Designing a minibinder for a Hyphomicrobium DUF904 protein

The target is a DUF904 domain-containing protein from Hyphomicrobium, and the sequence used here may be just one domain of it.

Target sequence: MLNTQSLEWLMACERLKDEVTAVEKQCESILGRFEHLQREPTAAERDARRQAYLDNRARLRALNSSIEAINARLRARAS

The site runs along the target's helices. Its nonpolar side chains include W9, L10, L16, V20, L31, F34, L60, I67 and L74, interspersed with polar and charged ones such as E24, R49, N64 and N71. The binder has 82 residues and makes most of its contacts through its first helix.

Starting design: DDDDDDDDDMSLAAMARDLRRNLAKVRRNFERAGQLLRRELRRELRQALRRRRRRHPTTEEEEEEEEAAYDAEVDALVAAAL

The two are predicted to dock like this:
């Protein structure tokens, strides 16, 4: 039987999985758009691509930091 | 170095490479989280079993069966959640 703390760890990792899946999907969609345009992008399209890149880079860095924080806490418990 | 000047000048290819690199890092770190979580859950369940056995002693055969069942349960929980 899992205690409350272990259930909280499992739920936190489940939430992280959902966010990893969502960010992967969004990043692959953006990368597909980067690679599939068959004409020169307009200035507005270039600006939108740059903003999408920055937004997704920020999401990935924040997500990675959240995962690293959980990993650090889990490592500390094993000691 | 979120505020580097290369944000103004990055090519489409460089942006794609950077996103792919960051995504791979997230994937690796999340895979590691699964490994660490499995270890923590196994440790917690084995501690709970030891506390229960002090109250309700079991045979060595029962202990082996319980530990194997709990190890399998942890593996299934982590696989389903992650």
């Amino acid at each position: 039987m899992l205690n409350t703390q272990s259930l909280e760890w499992l739920m936190a990792c489940e939430r992280l999985k959902d966010e990893v899946t969502a960010v992967e999907k969004q990043c692959e969609s953006i990368l597909g758009r980067f690679e599939h345009l068959q004409r020169e992008p307009t200035a507005a399209e270039r600006d939108a691509r740059r903003q999408a890149y920055l937004d997704n880079r920020a999401r990935l860095r924040a997500l990675n930091s959240s995962i690293e924080a959980i990993n650090a806490r889990l490592r500390a418990r094993a000691s | 170095d979120d505020d580097d000047d290369d944000d103004d000048d990055m090519s489409l290819a460089a942006m794609a490479r950077d996103l792919r690199r960051n995504l791979a890092k997230v994937r690796r770190n999340f895979e590691r989280a699964g490994q660490l979580l499995r270890r923590e859950l196994r440790r917690e369940l084995r501690q709970a079993l030891r506390r229960r056995r002090r109250r309700h002693p079991t045979t060595e055969e029962e202990e082996e069966e319980e530990e194997a069942a709990y190890d399998a349960e942890v593996d299934a929980l982590v696989a389903a959640a992650l």

All structures and binding effects here are computed rather than measured, so they may be mistaken.

Trial 1 makes L12D and E44V, and we'd expect this variant to bind more strongly than the starting design. Binder position 12 trades packing against target F34 for a salt bridge with target R49, a natural partner for a carboxylate. Binder position 44 gives up a hydrogen bond to target N3, and the valine only grazes N3 and S6. The salt bridge may help, but neither mutation is tested alone. Both are carried forward in the best design so far.

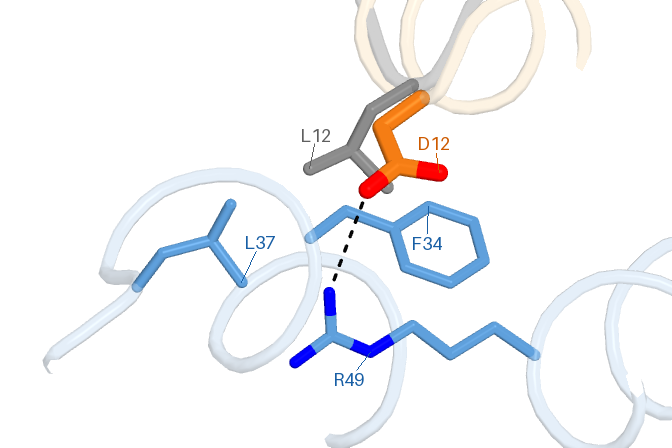
L12D beside target F34, L37 and R49, with the old side chain in gray, the new one in orange and target residues in blue. Here and below, any dashes link polar atoms that lie close in one sampled model; some don't hold up in repeat predictions, and the text doesn't count them.

Trial 2 applies F30L and L36S to the best design so far, and the pair is predicted to disfavor binding heavily. Binder F30 lies against target L16, K17, V20 and I67, and the smaller leucine loses V20. Binder L36 spans target N71, L74 and R75, whereas serine reaches only L74. Both probably leave nonpolar surface less well covered, and the pair is dropped.

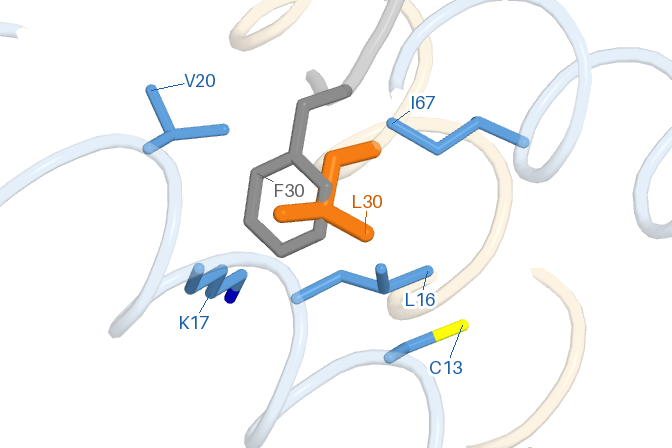
F30L with target C13, L16, K17, V20 and I67.

Trial 3 places L36Y, E40A and L41M in the binder, leaving predicted binding about as it is. Tyrosine at 36 keeps the leucine's contacts with target N71, L74 and R75, and methionine at 41 still meets target S6. Alanine at 40 loses the salt bridge to target R77 but packs against W9, R77 and A78. The bridge appears dispensable in this combination, which is not kept.

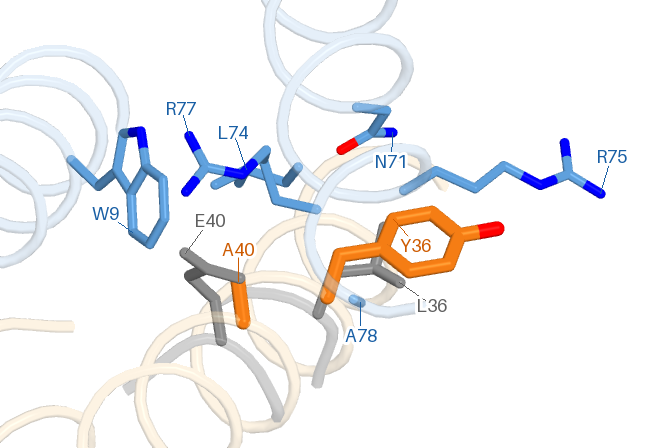
E40A and L36Y among target W9, N71, L74, R75, R77 and A78.

For the R20N, N22Q and L45M variant of trial 4, we'd expect binding on par with the best design so far. Binder position 20 loses its salt bridge to target E35 and most of its contact with L31. Glutamine at 22 still rests on target L60, while methionine at 45 lets go of target M1 and L2. The lost contacts seem to matter little, and the mutations are set aside.

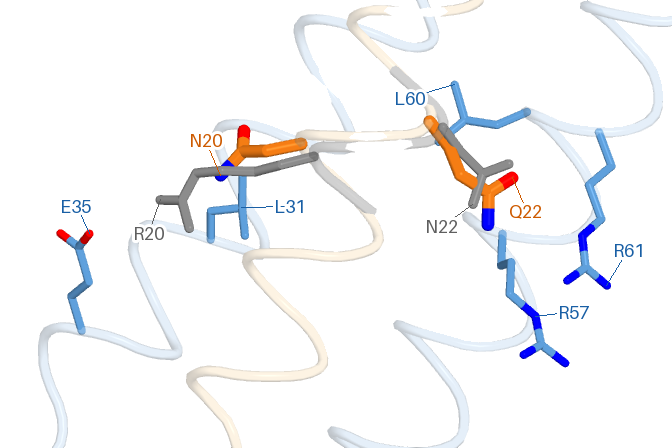
N22Q and R20N near target L31, E35, R57, L60 and R61.

In trial 5, A16S, L23F and L82R are predicted to disfavor binding sharply. Serine at binder position 16 loses the alanine's packing against target F34. Phenylalanine at 23 adds target V20 to its contact with E24, but neighboring binder R27 loses its salt bridges to target E24 and E28. Arginine at 82 gives up packing on target C13 and a backbone hydrogen bond to K17, whose positive charge may repel it. No single cause is isolated, and all are discarded.

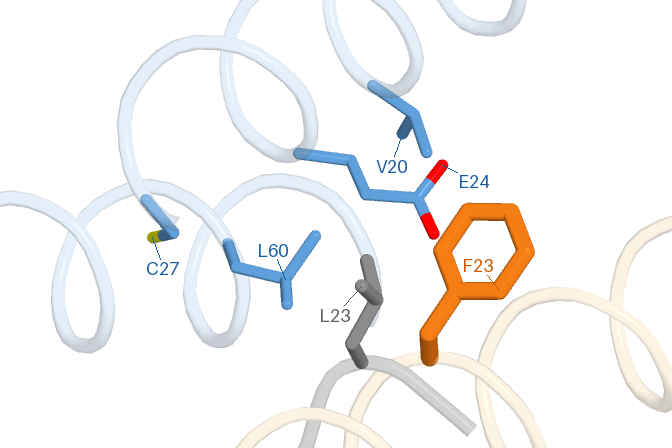
L23F with target V20, E24, C27 and L60.

Trial 6 introduces D12N, L45M and L77E, with little change in modelled binding. The neutral asparagine at binder position 12 cannot form the salt bridge and only brushes target R49, which suggests that the bridge is not essential. Methionine at 45 keeps target L2 but loses M1, and glutamate at 77 settles against L2, which the leucine hardly reached. None is retained.

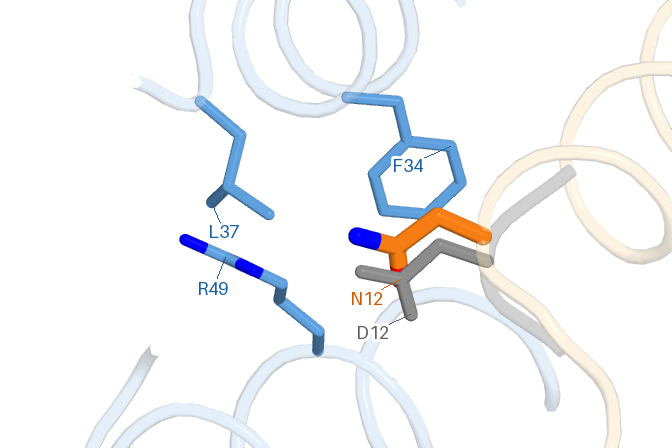
D12N beside target F34, L37 and R49.

With D12F, M15L and R20K in trial 7, we'd expect binding to match the best design so far. Phenylalanine at binder position 12 replaces the salt bridge with packing against target F34, E35 and R49. Leucine at 15 keeps target Y53 but loses F34, and lysine at 20 keeps target L31 without bridging to E35. New packing may offset these losses, and the best design stays unchanged.

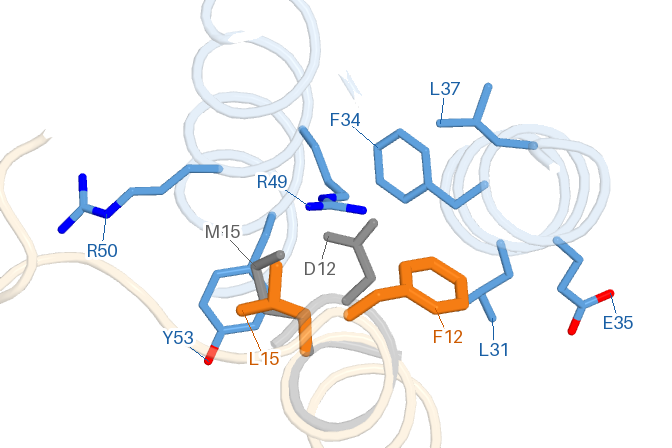
D12F and M15L among target L31, F34, E35, L37, R49, R50 and Y53.

Applied together in trial 8, D8E, L23A and R39P are predicted to disfavor binding severely. Binder position 8 scarcely reaches target R50 either way. Alanine at 23 is too short to maintain the leucine's packing against target E24. Proline at 39 loses contact with target A78 and, lacking a backbone amide hydrogen, may also distort the binder's first helix. Either the lost bulk or the proline could be responsible, and the set is dropped.

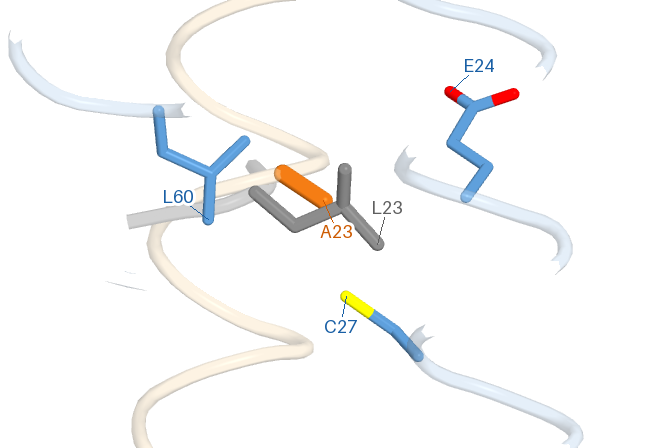
L23A with target E24, C27 and L60.

Trial 9 puts R39Y and L82Y in the binder, and computed binding stays much the same. Tyrosine at 39 rests on target A78 as the arginine does. Tyrosine at 82 preserves both the packing against target C13 and the backbone hydrogen bond to K17. Both positions seem to have room for a ring, but neither mutation is kept.

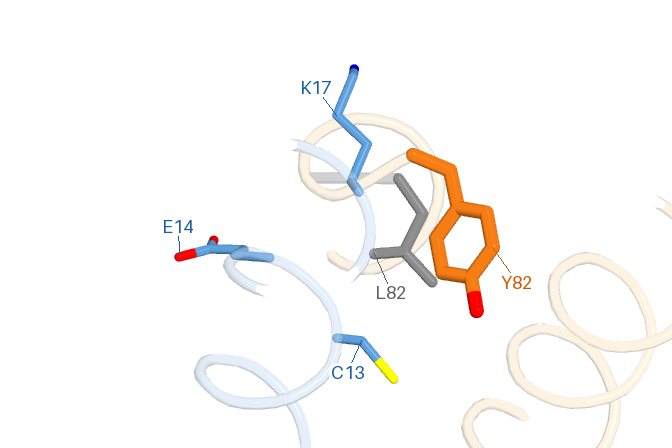
L82Y near target C13, E14 and K17.

For V26N, F30K and L37I in trial 10, we'd expect much weaker binding than for the best design so far. Binder V26 nestles among target V20, L60, L63 and N64, and asparagine retains only L60. Lysine at 30 retains only target V20. Isoleucine at 37 keeps target C13 and gains L74, but loses W9 and L10. Polar and charged groups probably suit this largely hydrophobic stretch poorly, and the variant is discarded.

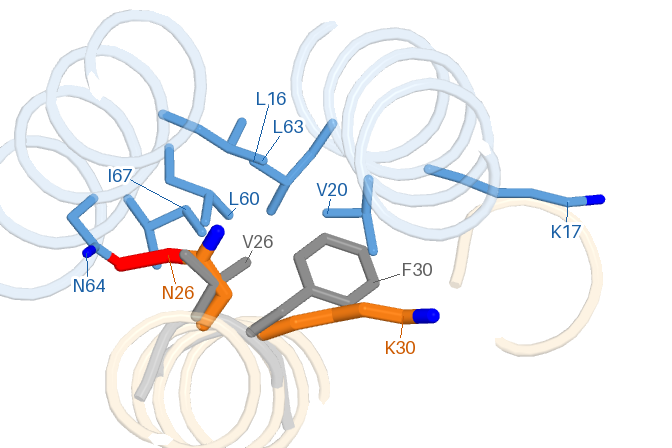
V26N and F30K among target L16, K17, V20, L60, L63, N64 and I67.

In trial 11, R20H and R39L are predicted to be neutral for binding. Histidine at binder position 20 stays against target L31 but loses the salt bridge to E35, and leucine at 39 has no lasting contact where arginine meets target A78. Neither arginine looks essential, though both remain in the best design so far.

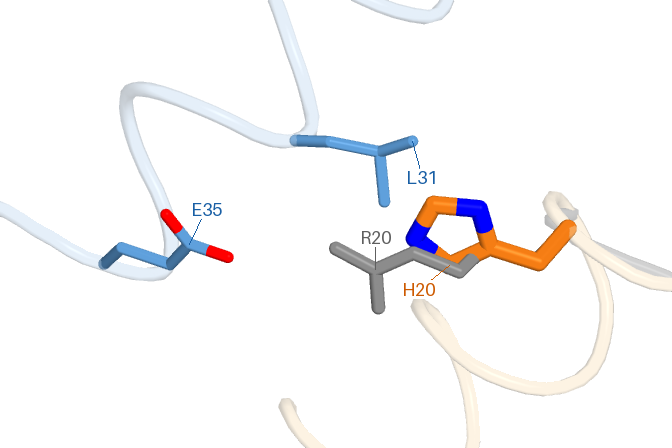
R20H beside target L31 and E35.

Trial 12 brings L23F and V44N into the binder, leaving predicted binding about level. Phenylalanine at 23 extends from target E24 to V20 and L60, although binder L19 and V26 lose some packing. Asparagine at 44 forms a hydrogen bond to target S6, which the valine only grazes. Since L23F is tolerated here, trial 5's loss more likely involves A16S, L82R or that particular combination. Neither mutation is carried forward.

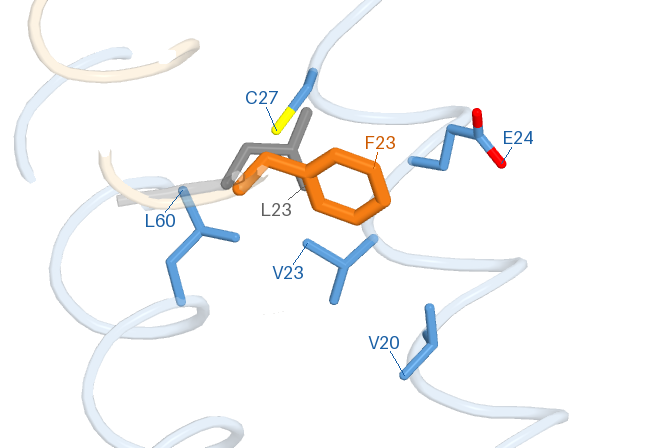
L23F with target V20, V23, E24, C27 and L60.

We'd expect the L23I and R27Q variant of trial 13 to bind about as well as the best design so far. Isoleucine at binder position 23 shifts from target E24 to C27 and L60, plausible partners for a nonpolar side chain. Glutamine at 27 replaces the salt bridges to target E24 and E28 with a hydrogen bond to E24, so a neutral donor may suffice. The pair is set aside.

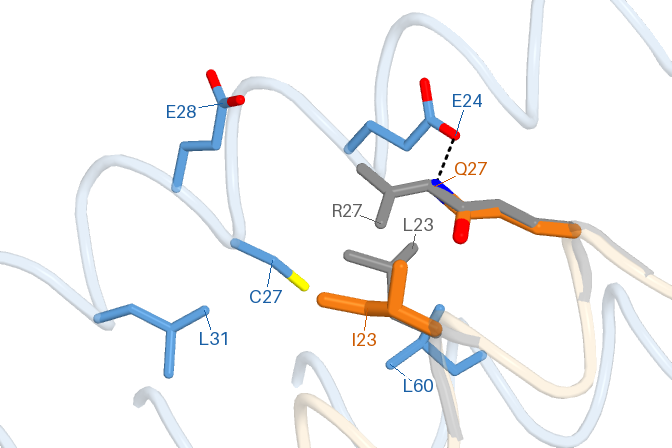
L23I and R27Q near target E24, C27, E28, L31 and L60.

Applied in trial 14, R27S, F30H and L37F are predicted to disfavor binding greatly. Serine at binder position 27 falls short of target E24 and E28. Histidine at 30 keeps target L16, K17 and V20 but loses I67, and its ring is smaller and more polar. Phenylalanine at 37 keeps target W9 and L10 while exchanging C13 for L74. Replacing F30 again accompanies a large loss, though never in isolation, and the mutations are dropped.

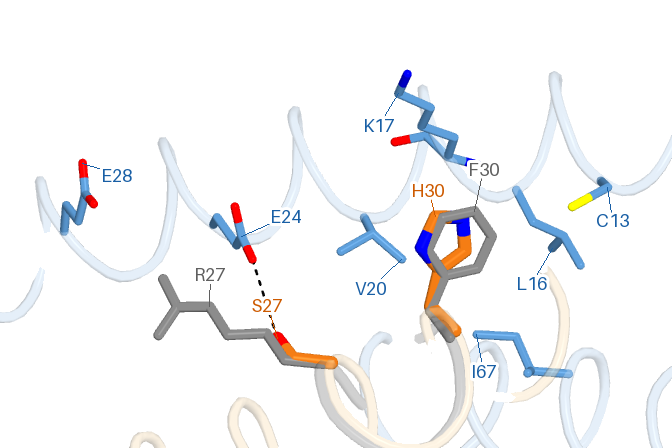
F30H and R27S among target C13, L16, K17, V20, E24, E28 and I67.

Trial 15 makes D12T, R20Y and L36Q, which weaken modelled binding by a wide margin. Threonine at binder position 12 turns the salt bridge with target R49 into a hydrogen bond, and tyrosine at 20 keeps target L31 but not E35. Glutamine at 36, like serine earlier, holds target L74 while losing N71 and R75. Because positions 12 and 20 tolerate other substitutions, L36Q is the likeliest cause. The variant is not kept.

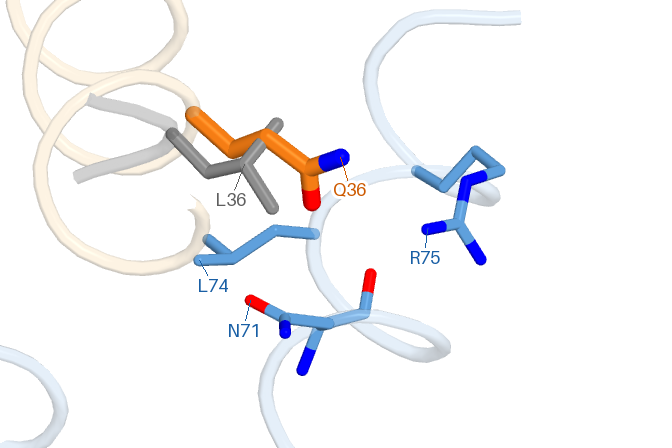
L36Q with target N71, L74 and R75.

For A33N, A76R and L82M in trial 16, we'd expect stronger binding than for the best design so far. Alanine at binder position 33 only skims target I67, N71 and L74, whereas asparagine reaches far enough to form a hydrogen bond with N71. Position 76 has no stable target contact before or after. Methionine at 82 loosens its hold on target C13 and K17, but binder F30 gains C13 while losing I67, and binder A80 takes up a backbone hydrogen bond to K17. The bond to N71 is a plausible contributor, although the effects cannot be separated. All three mutations are kept.

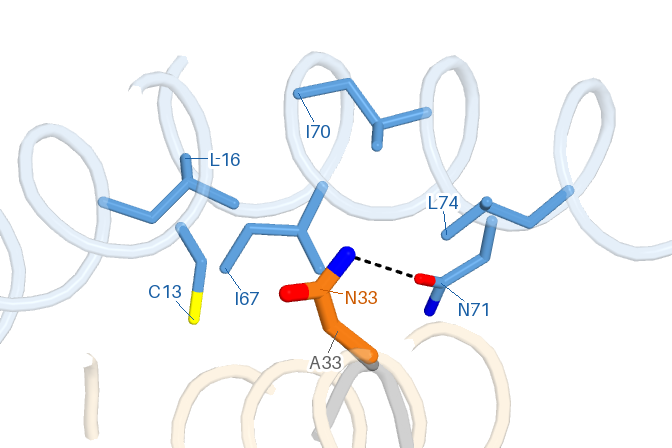
A33N among target C13, L16, I67, I70, N71 and L74.

The best design overall carries L12D, A33N, E44V, A76R and L82M. Its interface is modelled with confidence, and it is predicted to bind more strongly than the starting design.

Final design: DDDDDDDDDMSDAAMARDLRRNLAKVRRNFERNGQLLRRELRRVLRQALRRRRRRHPTTEEEEEEEEAAYDAEVDRLVAAAM

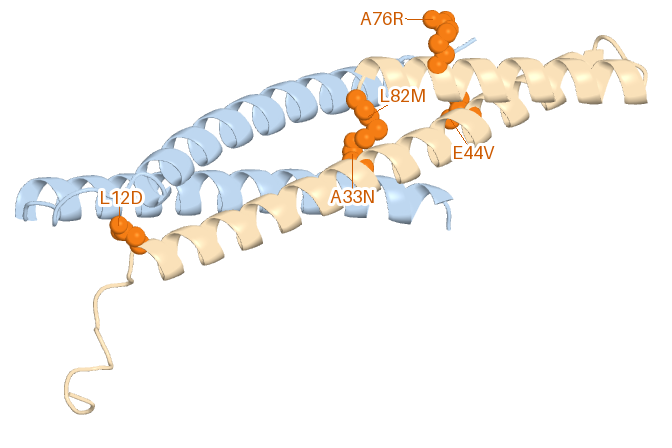
The whole final complex, with the target in pale blue, the binder in pale orange and side chains that differ from the start as orange spheres.

The predictions favor a long binder helix with a well-filled hydrophobic face. The strongest patterns support phenylalanine at binder position 30, against target L16, K17 and V20, and leucine or tyrosine at 36, across target N71, L74 and R75. They also favor keeping binder V26 and L37 and a sizable nonpolar residue at 23, though all of this rests on combined mutations. Binder M15, D18 and L19 meet target Y53, but D18 and L19 are never varied.

Among polar contacts, the predictions favor asparagine at binder position 33 for target N71, and arginine or glutamine at 27 for target E24. Aspartate at 12 pairs with target R49 but appears replaceable, as do the salt bridges from binder positions 20 and 40. The changes to avoid, each seen within a large predicted loss, are smaller or more polar residues at binder position 30, serine or glutamine at 36, asparagine at 26, alanine at 23 and proline within the binding helix, and possibly serine at 16 or 27 and arginine at 82.